User: How can a small helical binder cover a surface where aromatic and aliphatic side chains lie among charged ones? The target is the regulatory protein RecX from a Thermoleophilaceae bacterium.

Target: MPSPDANQRALELAYRTLSTRDRTVAEVRALLERKGVGLEAIDHAVVELTAARFLDDERFARLFTEDKRGIERWGSQRIERDLHRRGVPDHLIEAALAVTDRDDELATAMGLLSAKLPSCGSDRDRDRAWRLLVRKGYEPELAYEAVREHGRRAQPT

Starting binder: SAEERAKRRRIRKLMLELFWAAAQLEGVLRKLAAGPHSPEAEERRRRAEELIREVKELYRQLKRGGLTEEQERLIQERLRRVREI

Computed backbone of the complex, before any changes:
């Protein structure tokens, strides 16, 4: 049974890292483990912070996905990889990514091409566009479709 | 909107600070209960108990939603008093 002092130290360390930015449960656990906090005090801190909604992997995944899609225009594969690396459970990643349908993701990819590569007439241009989208995390078949549709609408010379 | 997201993040940060402040004051009260009785210890206990009530009231206000400049000033002043106790 953890002591009140061990529980309070766990909360202090968690508070300090949470005050700088949002964290996943896995990230808070890993930090507390590195600081030598015992498992029962870690569990206590995670339970308390989750009950108070300062730790919330569903909210983290949703807001992270919204941010990366809206501001950085990442594709779903890159978002999924990063959420997984940060320790978000797979079912929450799947739920966060499911909010955006394929047509919306296609439109976002085409918007990125319009902003970055307005001319897309040659095979070389299309290859460069496709590689940009794949690097941003768009699924390869969706990236191909976006390049095709961008070329049709832009009618580059 | 970006402004609305920033405001919600600010409110969550202030709520986290108030949550931790209450935990710190509970720790102070535990140490005072385990230590020697003195007039200074009794005054410090009374002040900590008063601060806990004020911090928890501000937390409840933020939980209901919204953030005014007056509330933010009060929160910062109470957090300063927690650090001094």
């Amino acid at each position: 049974m953890p002591s009140p002092d061990a529980n309070q130290r766990a909360l202090e360390l968690a508070y300090r890292t949470l005050s700088t930015r949002d964290r996943t449960v896995a990230e808070v656990r890993a930090l507390l483990e590195r600081k030598g906090v015992g498992l029962e005090a870690i569990d206590h801190a995670v339970v308390e912070l989750t009950a108070a909604r300062f730790l919330d992997d569903e909210r983290f995944a949703r807001l992270f996905t919204e941010d990366k899609r809206g501001i950085e225009r990442w594709g779903s594969q890159r978002i999924e990889r990063d959420l997984h690396r940060r320790g978000v459970p797979d079912h929450l990643i799947e739920a966060a990514l499911a909010v955006t349908d394929r047509d919306d993701e296609l439109a976002t990819a085409m918007g990125l091409l319009s902003a970055k590569l307005p001319s897309c007439g040659s095979d070389r241009d299309r290859d460069r566009a496709w590689r940009l989208l794949v690097r941003k995390g768009y699924e390869p078949e969706l990236a191909y479709e976006a390049v095709r549709e961008h070329g049709r609408r832009a009618q580059p010379t | 909107s970006a402004e609305e997201r920033a405001k919600r993040r600010r409110i969550r940060k202030l709520m986290l600070e108030l949550f931790w402040a209450a935990a710190q004051l509970e720790g102070v009260l535990r140490k005072l209960a385990a230590g020697p009785h003195s007039p200074e210890a009794e005054e410090r206990r009374r002040r900590a108990e008063e601060l806990i009530r004020e911090v928890k009231e501000l937390y409840r206000q933020l939980k209901r939603g919204g953030l005014t400049e007056e509330q933010e000033r009060l929160i910062q002043e109470r957090l300063r008093r927690v650090r001094e106790i």

Advisor: It has to bury nonpolar groups without stranding nearby charges. Here the binder's first helix lies across the target's Leu11, Tyr15, Leu18, Leu49 and Phe54, with Glu12, Asp22 and Arg59 close by. Every structure and binding verdict comes from prediction, with nothing measured.

User: Taking the starting binder as the template, what does K13R+F19M do? Lys13 grazes target Ser19, and Phe19 rests against target Leu49, Ala52 and Phe54.

Advisor: By the model, this mutant is much less likely to bind. It has no reliable pose. Flexible methionine may cover that patch poorly compared with a ring, though either mutation could be responsible.

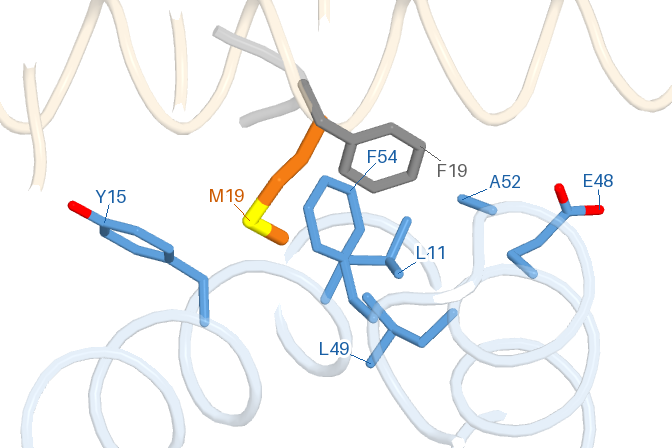
F19M near target Leu49, Ala52 and Phe54, with the old side chain gray, the new one orange and target residues blue. Only one of the repeated predictions is pictured each time, with dashes for its possible hydrogen bonds; the discussion ignores those that don't recur across predictions.

User: What about E17D? Glu17 only brushes target Tyr15.

Advisor: The model rates it more likely to bind, so it becomes the template. Asp17 hydrogen-bonds to Tyr15, and binder Lys13 settles against target Ser19. The shorter side chain probably positions its carboxylate better.

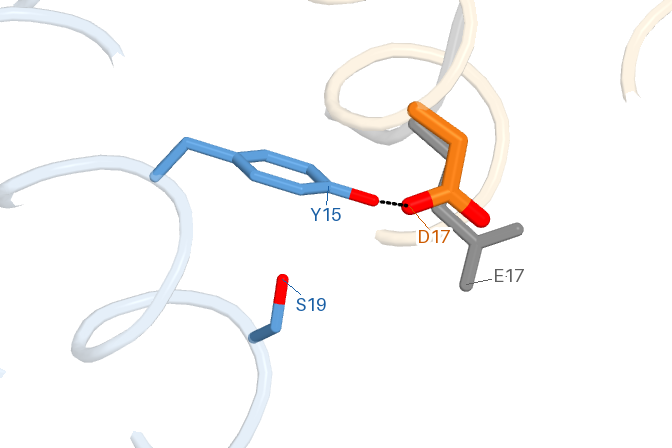
E17D beside target Tyr15 and Ser19.

User: And R12E+L16I+A23K+R30K? Arg12 lies against target Arg59, and Leu16 against target Tyr15, Leu18 and Phe54. Ala23's backbone hydrogen-bonds to target Gln8, as does Arg30, which also reaches target Pro4 and Asp5.

Advisor: Predicted binding becomes far less likely, and the placement is uncertain. With four contact positions changed, no single cause stands out.

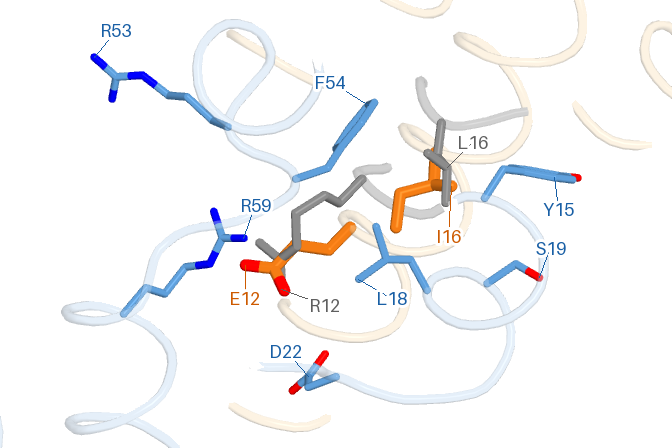
L16I and R12E near target Tyr15, Phe54 and Arg59.

User: How does W20M+Q24R fare? Trp20 spans target Gln8, Leu11, Glu12 and Tyr15, while Gln24 skims Gln8.

Advisor: It is much less likely to bind, by the model, which cannot place it confidently. Losing the broad indole may leave too little nonpolar contact in this template.

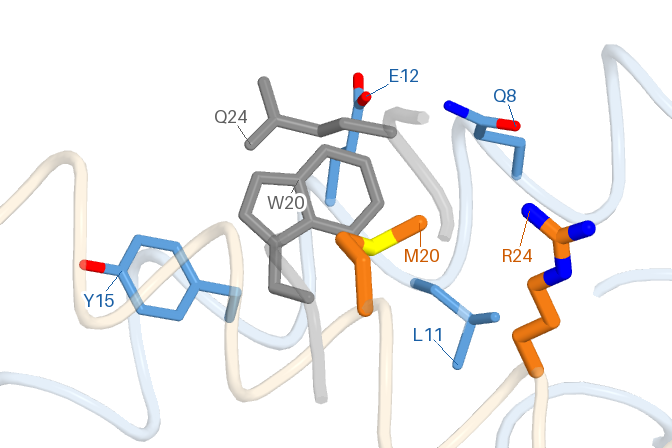
W20M and Q24R near target Gln8, Leu11, Glu12 and Tyr15.

User: What of L16I+A23R? Leu16 meets target Tyr15, Leu18 and Phe54, and Ala23 sits by target Gln8.

Advisor: The modelled chance of binding falls sharply, with no dependable pose. Isoleucine's branching near the backbone could fit badly, or arginine could crowd position 23.

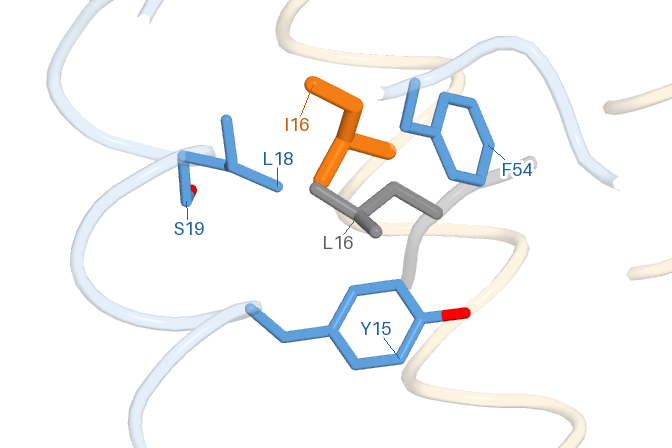
L16I among target Tyr15, Leu18 and Phe54.

User: And F19Q? Phe19 touches target Leu11, Leu49, Ala52 and Phe54.

Advisor: That one mutation makes binding much less likely in the model and leaves the pose unresolved. A polar amide is probably a poor substitute for a ring on this nonpolar patch.

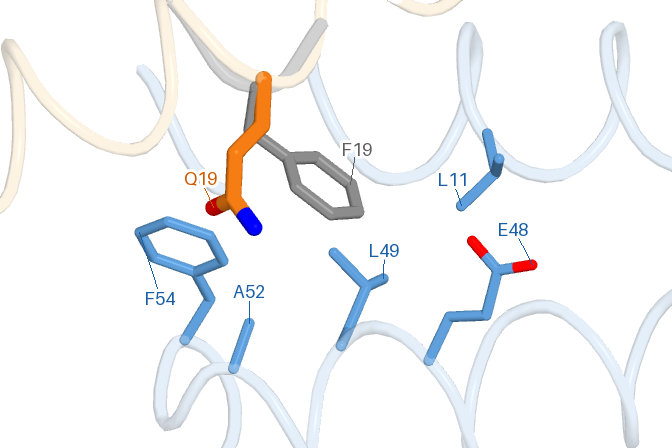
F19Q laid onto the template's pose, near target Leu11, Leu49 and Phe54.

User: What happens with L16A+R30I? Leu16 sits among target Tyr15, Leu18 and Phe54, and Arg30 forms a salt bridge with target Asp5.

Advisor: The model finds it far less likely to bind and offers no trustworthy arrangement. Alanine supplies less bulk and isoleucine cannot pair with an acid, so either loss might matter.

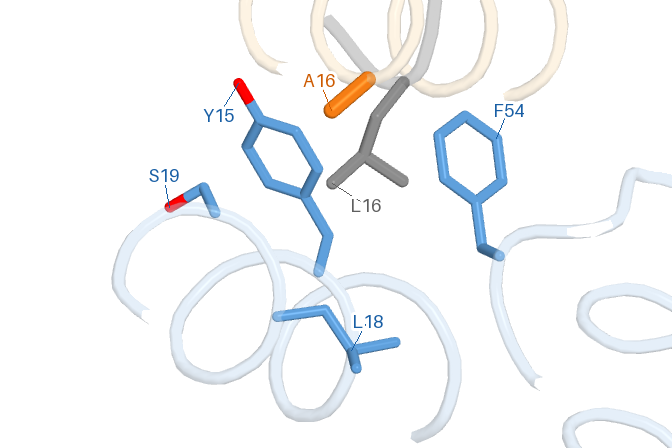
L16A near target Tyr15, Leu18 and Phe54.

User: How about A2G+F19W+W20F+K63G? Ala2 and Lys63 make no lasting contact. Phe19 covers the patch around target Leu49, and Trp20 stretches from target Gln8 to Tyr15.

Advisor: It is about as likely to bind as the template, by the model, and is not kept. Trp19 adds target Glu48, but Phe20 misses Gln8, and binder Arg30 loses its hydrogen bond there. Gains and losses may cancel.

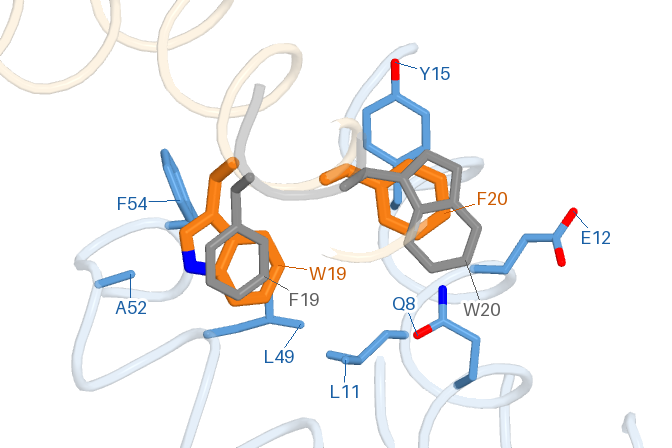
F19W and W20F near target Leu11, Tyr15, Leu49 and Phe54.

User: And F19W+W20M+A23V+Q24R? Phe19 and Trp20 both touch target Leu11, while Ala23 and Gln24 adjoin target Gln8.

Advisor: Binding is predicted to be more likely, and this becomes the template. Trp19 extends to target Glu48, Met20 retains Leu11, Glu12 and Tyr15, Val23 meets Gln8 and Leu11, and Arg24 forms a salt bridge with Glu12. W20M+Q24R fared badly before, so Trp19, Val23 or both apparently compensate.

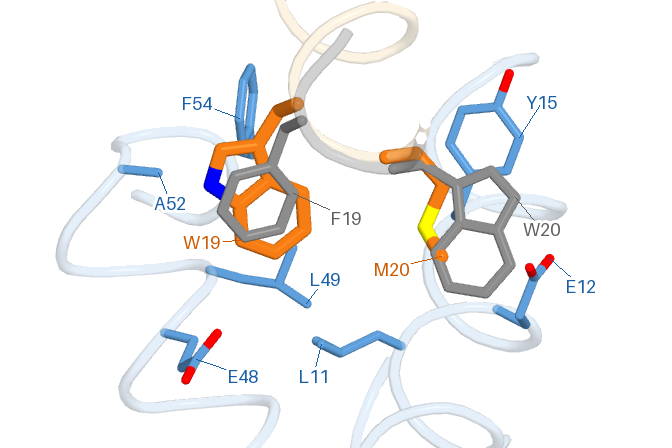
F19W and W20M near target Leu11, Glu12, Glu48 and Phe54.

User: What does W19F+R24Q do? Trp19 covers target Leu11, Glu48, Leu49, Ala52 and Phe54, and Arg24 pairs with target Glu12.

Advisor: The model makes this mutant much less likely to bind, without a settled pose. The smaller ring and the missing charge are both plausible causes.

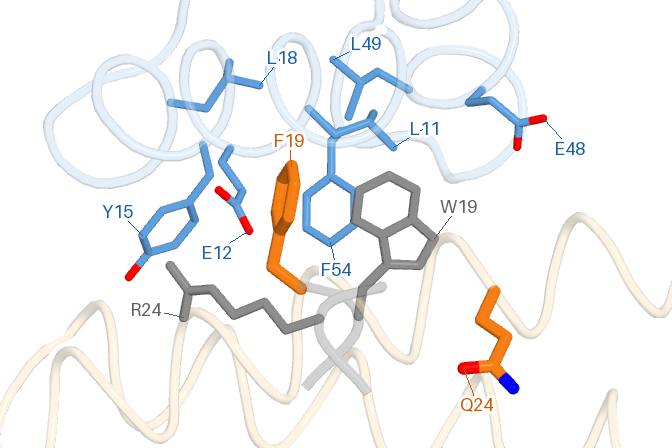
W19F and R24Q near target Glu12, Leu49 and Phe54.

User: And W19F+L74E? Trp19 fills that same patch, while Leu74, in the binder's third helix, has no persistent target contact.

Advisor: It too is far less likely to bind, by the model, and cannot be placed reliably. Phe19 may suffice beside Trp20 but not beside Met20, although Glu74 could also disturb the binder's fold.

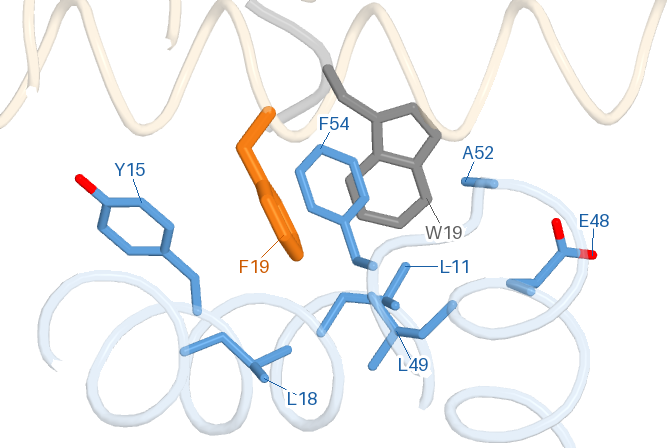
W19F near target Leu11, Leu49 and Phe54.

User: What about W19E+R24D+R30M+Y59E? Trp19 lies against target Glu48 and its nonpolar neighbours, the arginines pair with target Glu12 and Asp5, and Tyr59 grazes target Ala52 and Phe54.

Advisor: The predicted likelihood of binding drops steeply, with no clear pose. Losing the indole and both salt bridges while bringing acids toward acids could all contribute.

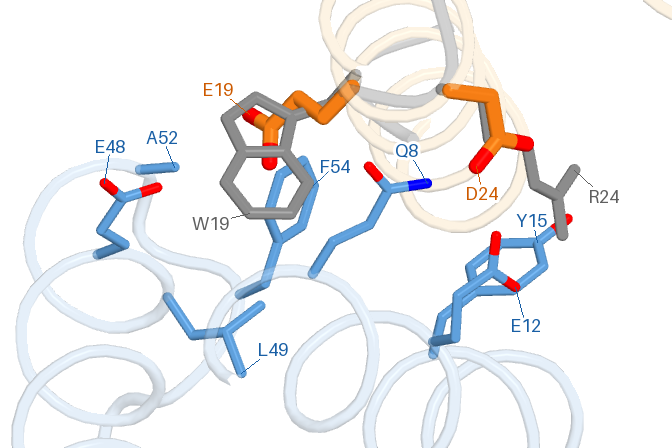
W19E and R24D laid onto the template's pose, near target Glu12, Glu48 and Phe54.

User: How does R8E+R10Q fare? Neither arginine keeps contact with the target.

Advisor: This mutant is more likely to bind, by the model, and takes over as template. The new residues also stay clear of the target, but binder Arg12 gains a salt bridge with target Asp22 and rests against Arg59. Reduced positive charge nearby might help it settle, though the contacts don't establish why.

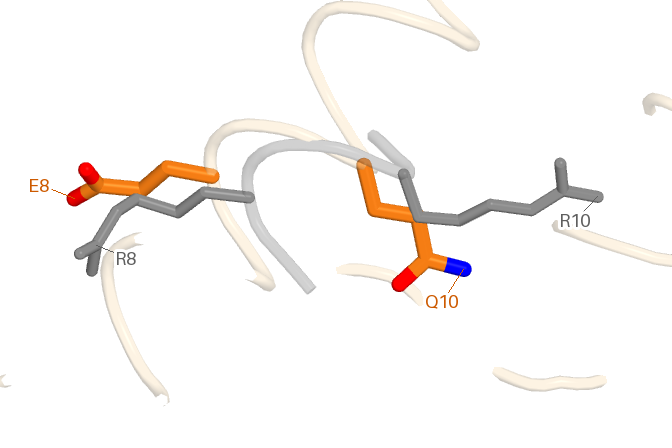
R8E and R10Q, with no target residue close enough to draw.

User: And L16F? Leu16 contacts target Tyr15, Leu18, Ser19 and Phe54.

Advisor: The modelled chance of binding is essentially unchanged, so the template stays. Phe16 trades Ser19 for target Leu49, while binder Arg12 loses its bridge to Asp22. The site seems to accommodate a ring without net gain.

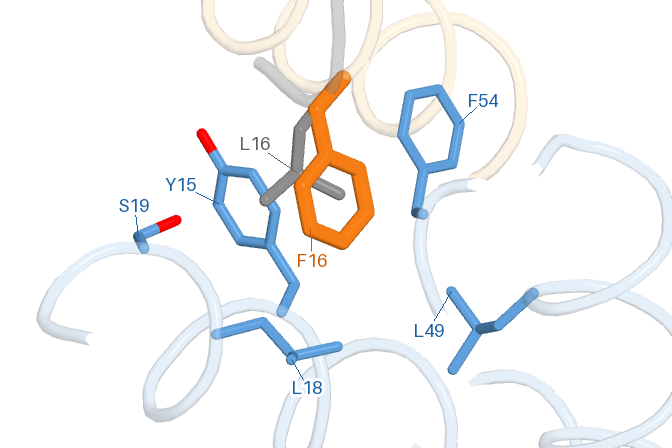
L16F among target Tyr15, Leu18, Leu49 and Phe54.

User: What of R12Q+W19L? Arg12 pairs with target Asp22, and Trp19 spans target Leu11 to Phe54.

Advisor: Binding is much less likely in the model. Gln12 touches target Phe54, and Leu19 reaches only Tyr15 and Phe54. Binder Asp17 loses its hydrogen bond, and Met20 and Val23 leave target Leu11. Leucine may be too small, though the lost salt bridge could matter too.

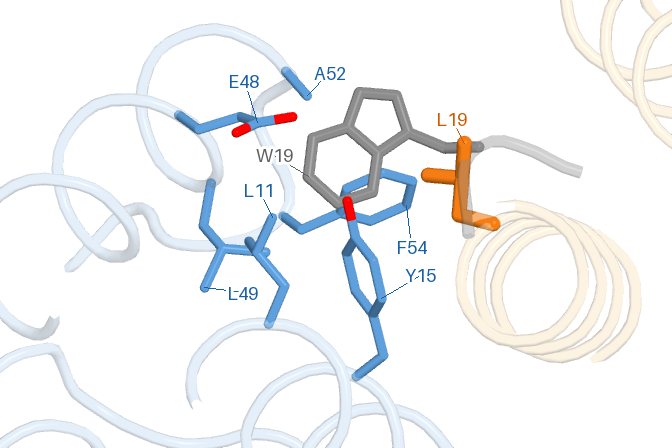
W19L near target Leu11, Tyr15 and Phe54.

User: And M15N+L16Q+D17E+Y59R? Met15, Leu16 and Tyr59 all touch target Phe54, and Asp17 hydrogen-bonds to target Tyr15.

Advisor: The model judges it far less likely to bind and finds no convincing pose. Surrounding Phe54 with polar groups probably sacrifices nonpolar burial, but the mutations cannot be separated.

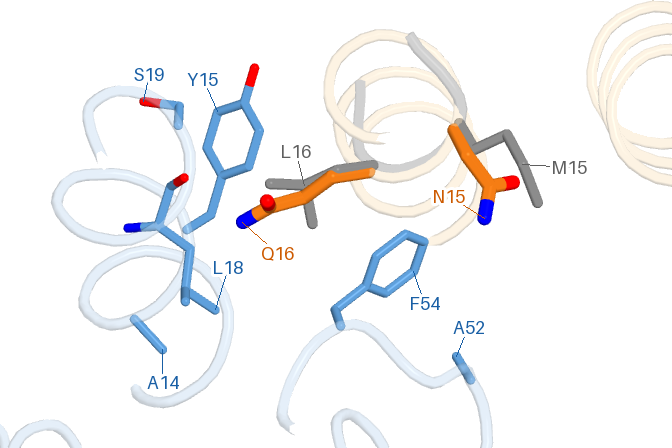
L16Q and M15N laid onto the template's pose, near target Tyr15, Leu18 and Phe54.

User: How about R12E+R30K? Arg12 sits between target Asp22 and Arg59, and Arg30 engages target Pro4, Asp5 and Gln8.

Advisor: By the model, it is much less likely to bind. Glu12 merely skims target Phe54, Lys30 holds no lasting contact, and binder Val23 and Tyr59 lose their partners. The arginines may secure opposite ends of the interface, and Asp22 could repel Glu12.

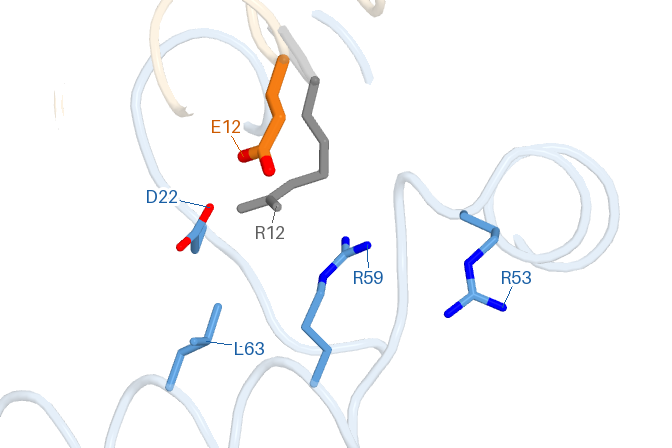
R12E near target Asp22 and Arg59.

User: And L16F+Y59R? Both original residues lie against target Phe54.

Advisor: It is less likely to bind, by the model, and is not kept. Phe16 again reaches target Leu49, binder Arg12 again loses Asp22, and the binder's new Arg59 makes no stable contact. Since L16F alone is neutral, losing tyrosine's contact with Phe54 is the likely cost.

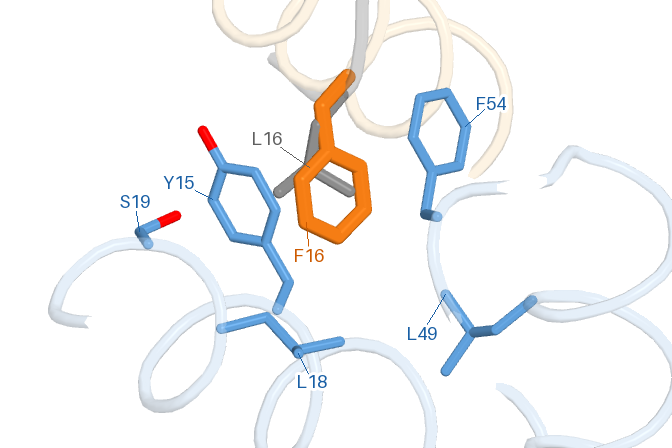
L16F near target Tyr15, Leu49 and Phe54.

User: Which design comes out best, and what does this target want?

Advisor: The best carries R8E+R10Q+E17D+F19W+W20M+A23V+Q24R. By the model, it is far more likely to bind than the starting binder, with a confidently placed interface.

Final binder: SAEERAKERQIRKLMLDLWMAAVRLEGVLRKLAAGPHSPEAEERRRRAEELIREVKELYRQLKRGGLTEEQERLIQERLRRVREI

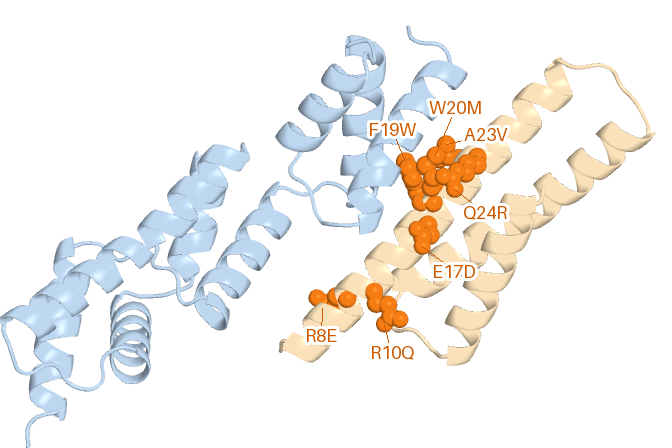
The final complex, with the target pale blue, the binder pale orange and side chains that differ from the start as orange spheres.

The predictions favor a nonpolar centre with an aromatic ring at binder position 19, preferably tryptophan when Met20 and Val23 accompany it. They favor leucine or phenylalanine at 16, with Met15 and Tyr59 helping to cover target Phe54.

Around that centre, they favor binder Asp17 for target Tyr15, arginines at 12, 24 and 30 for target Asp22, Glu12 and Asp5, and less positive charge at 8 and 10. They disfavor nonaromatic residues at 19, small, polar or beta-branched ones at 16, long basic ones at 23, and replacing those three arginines, though most of these warnings rest on combined mutations.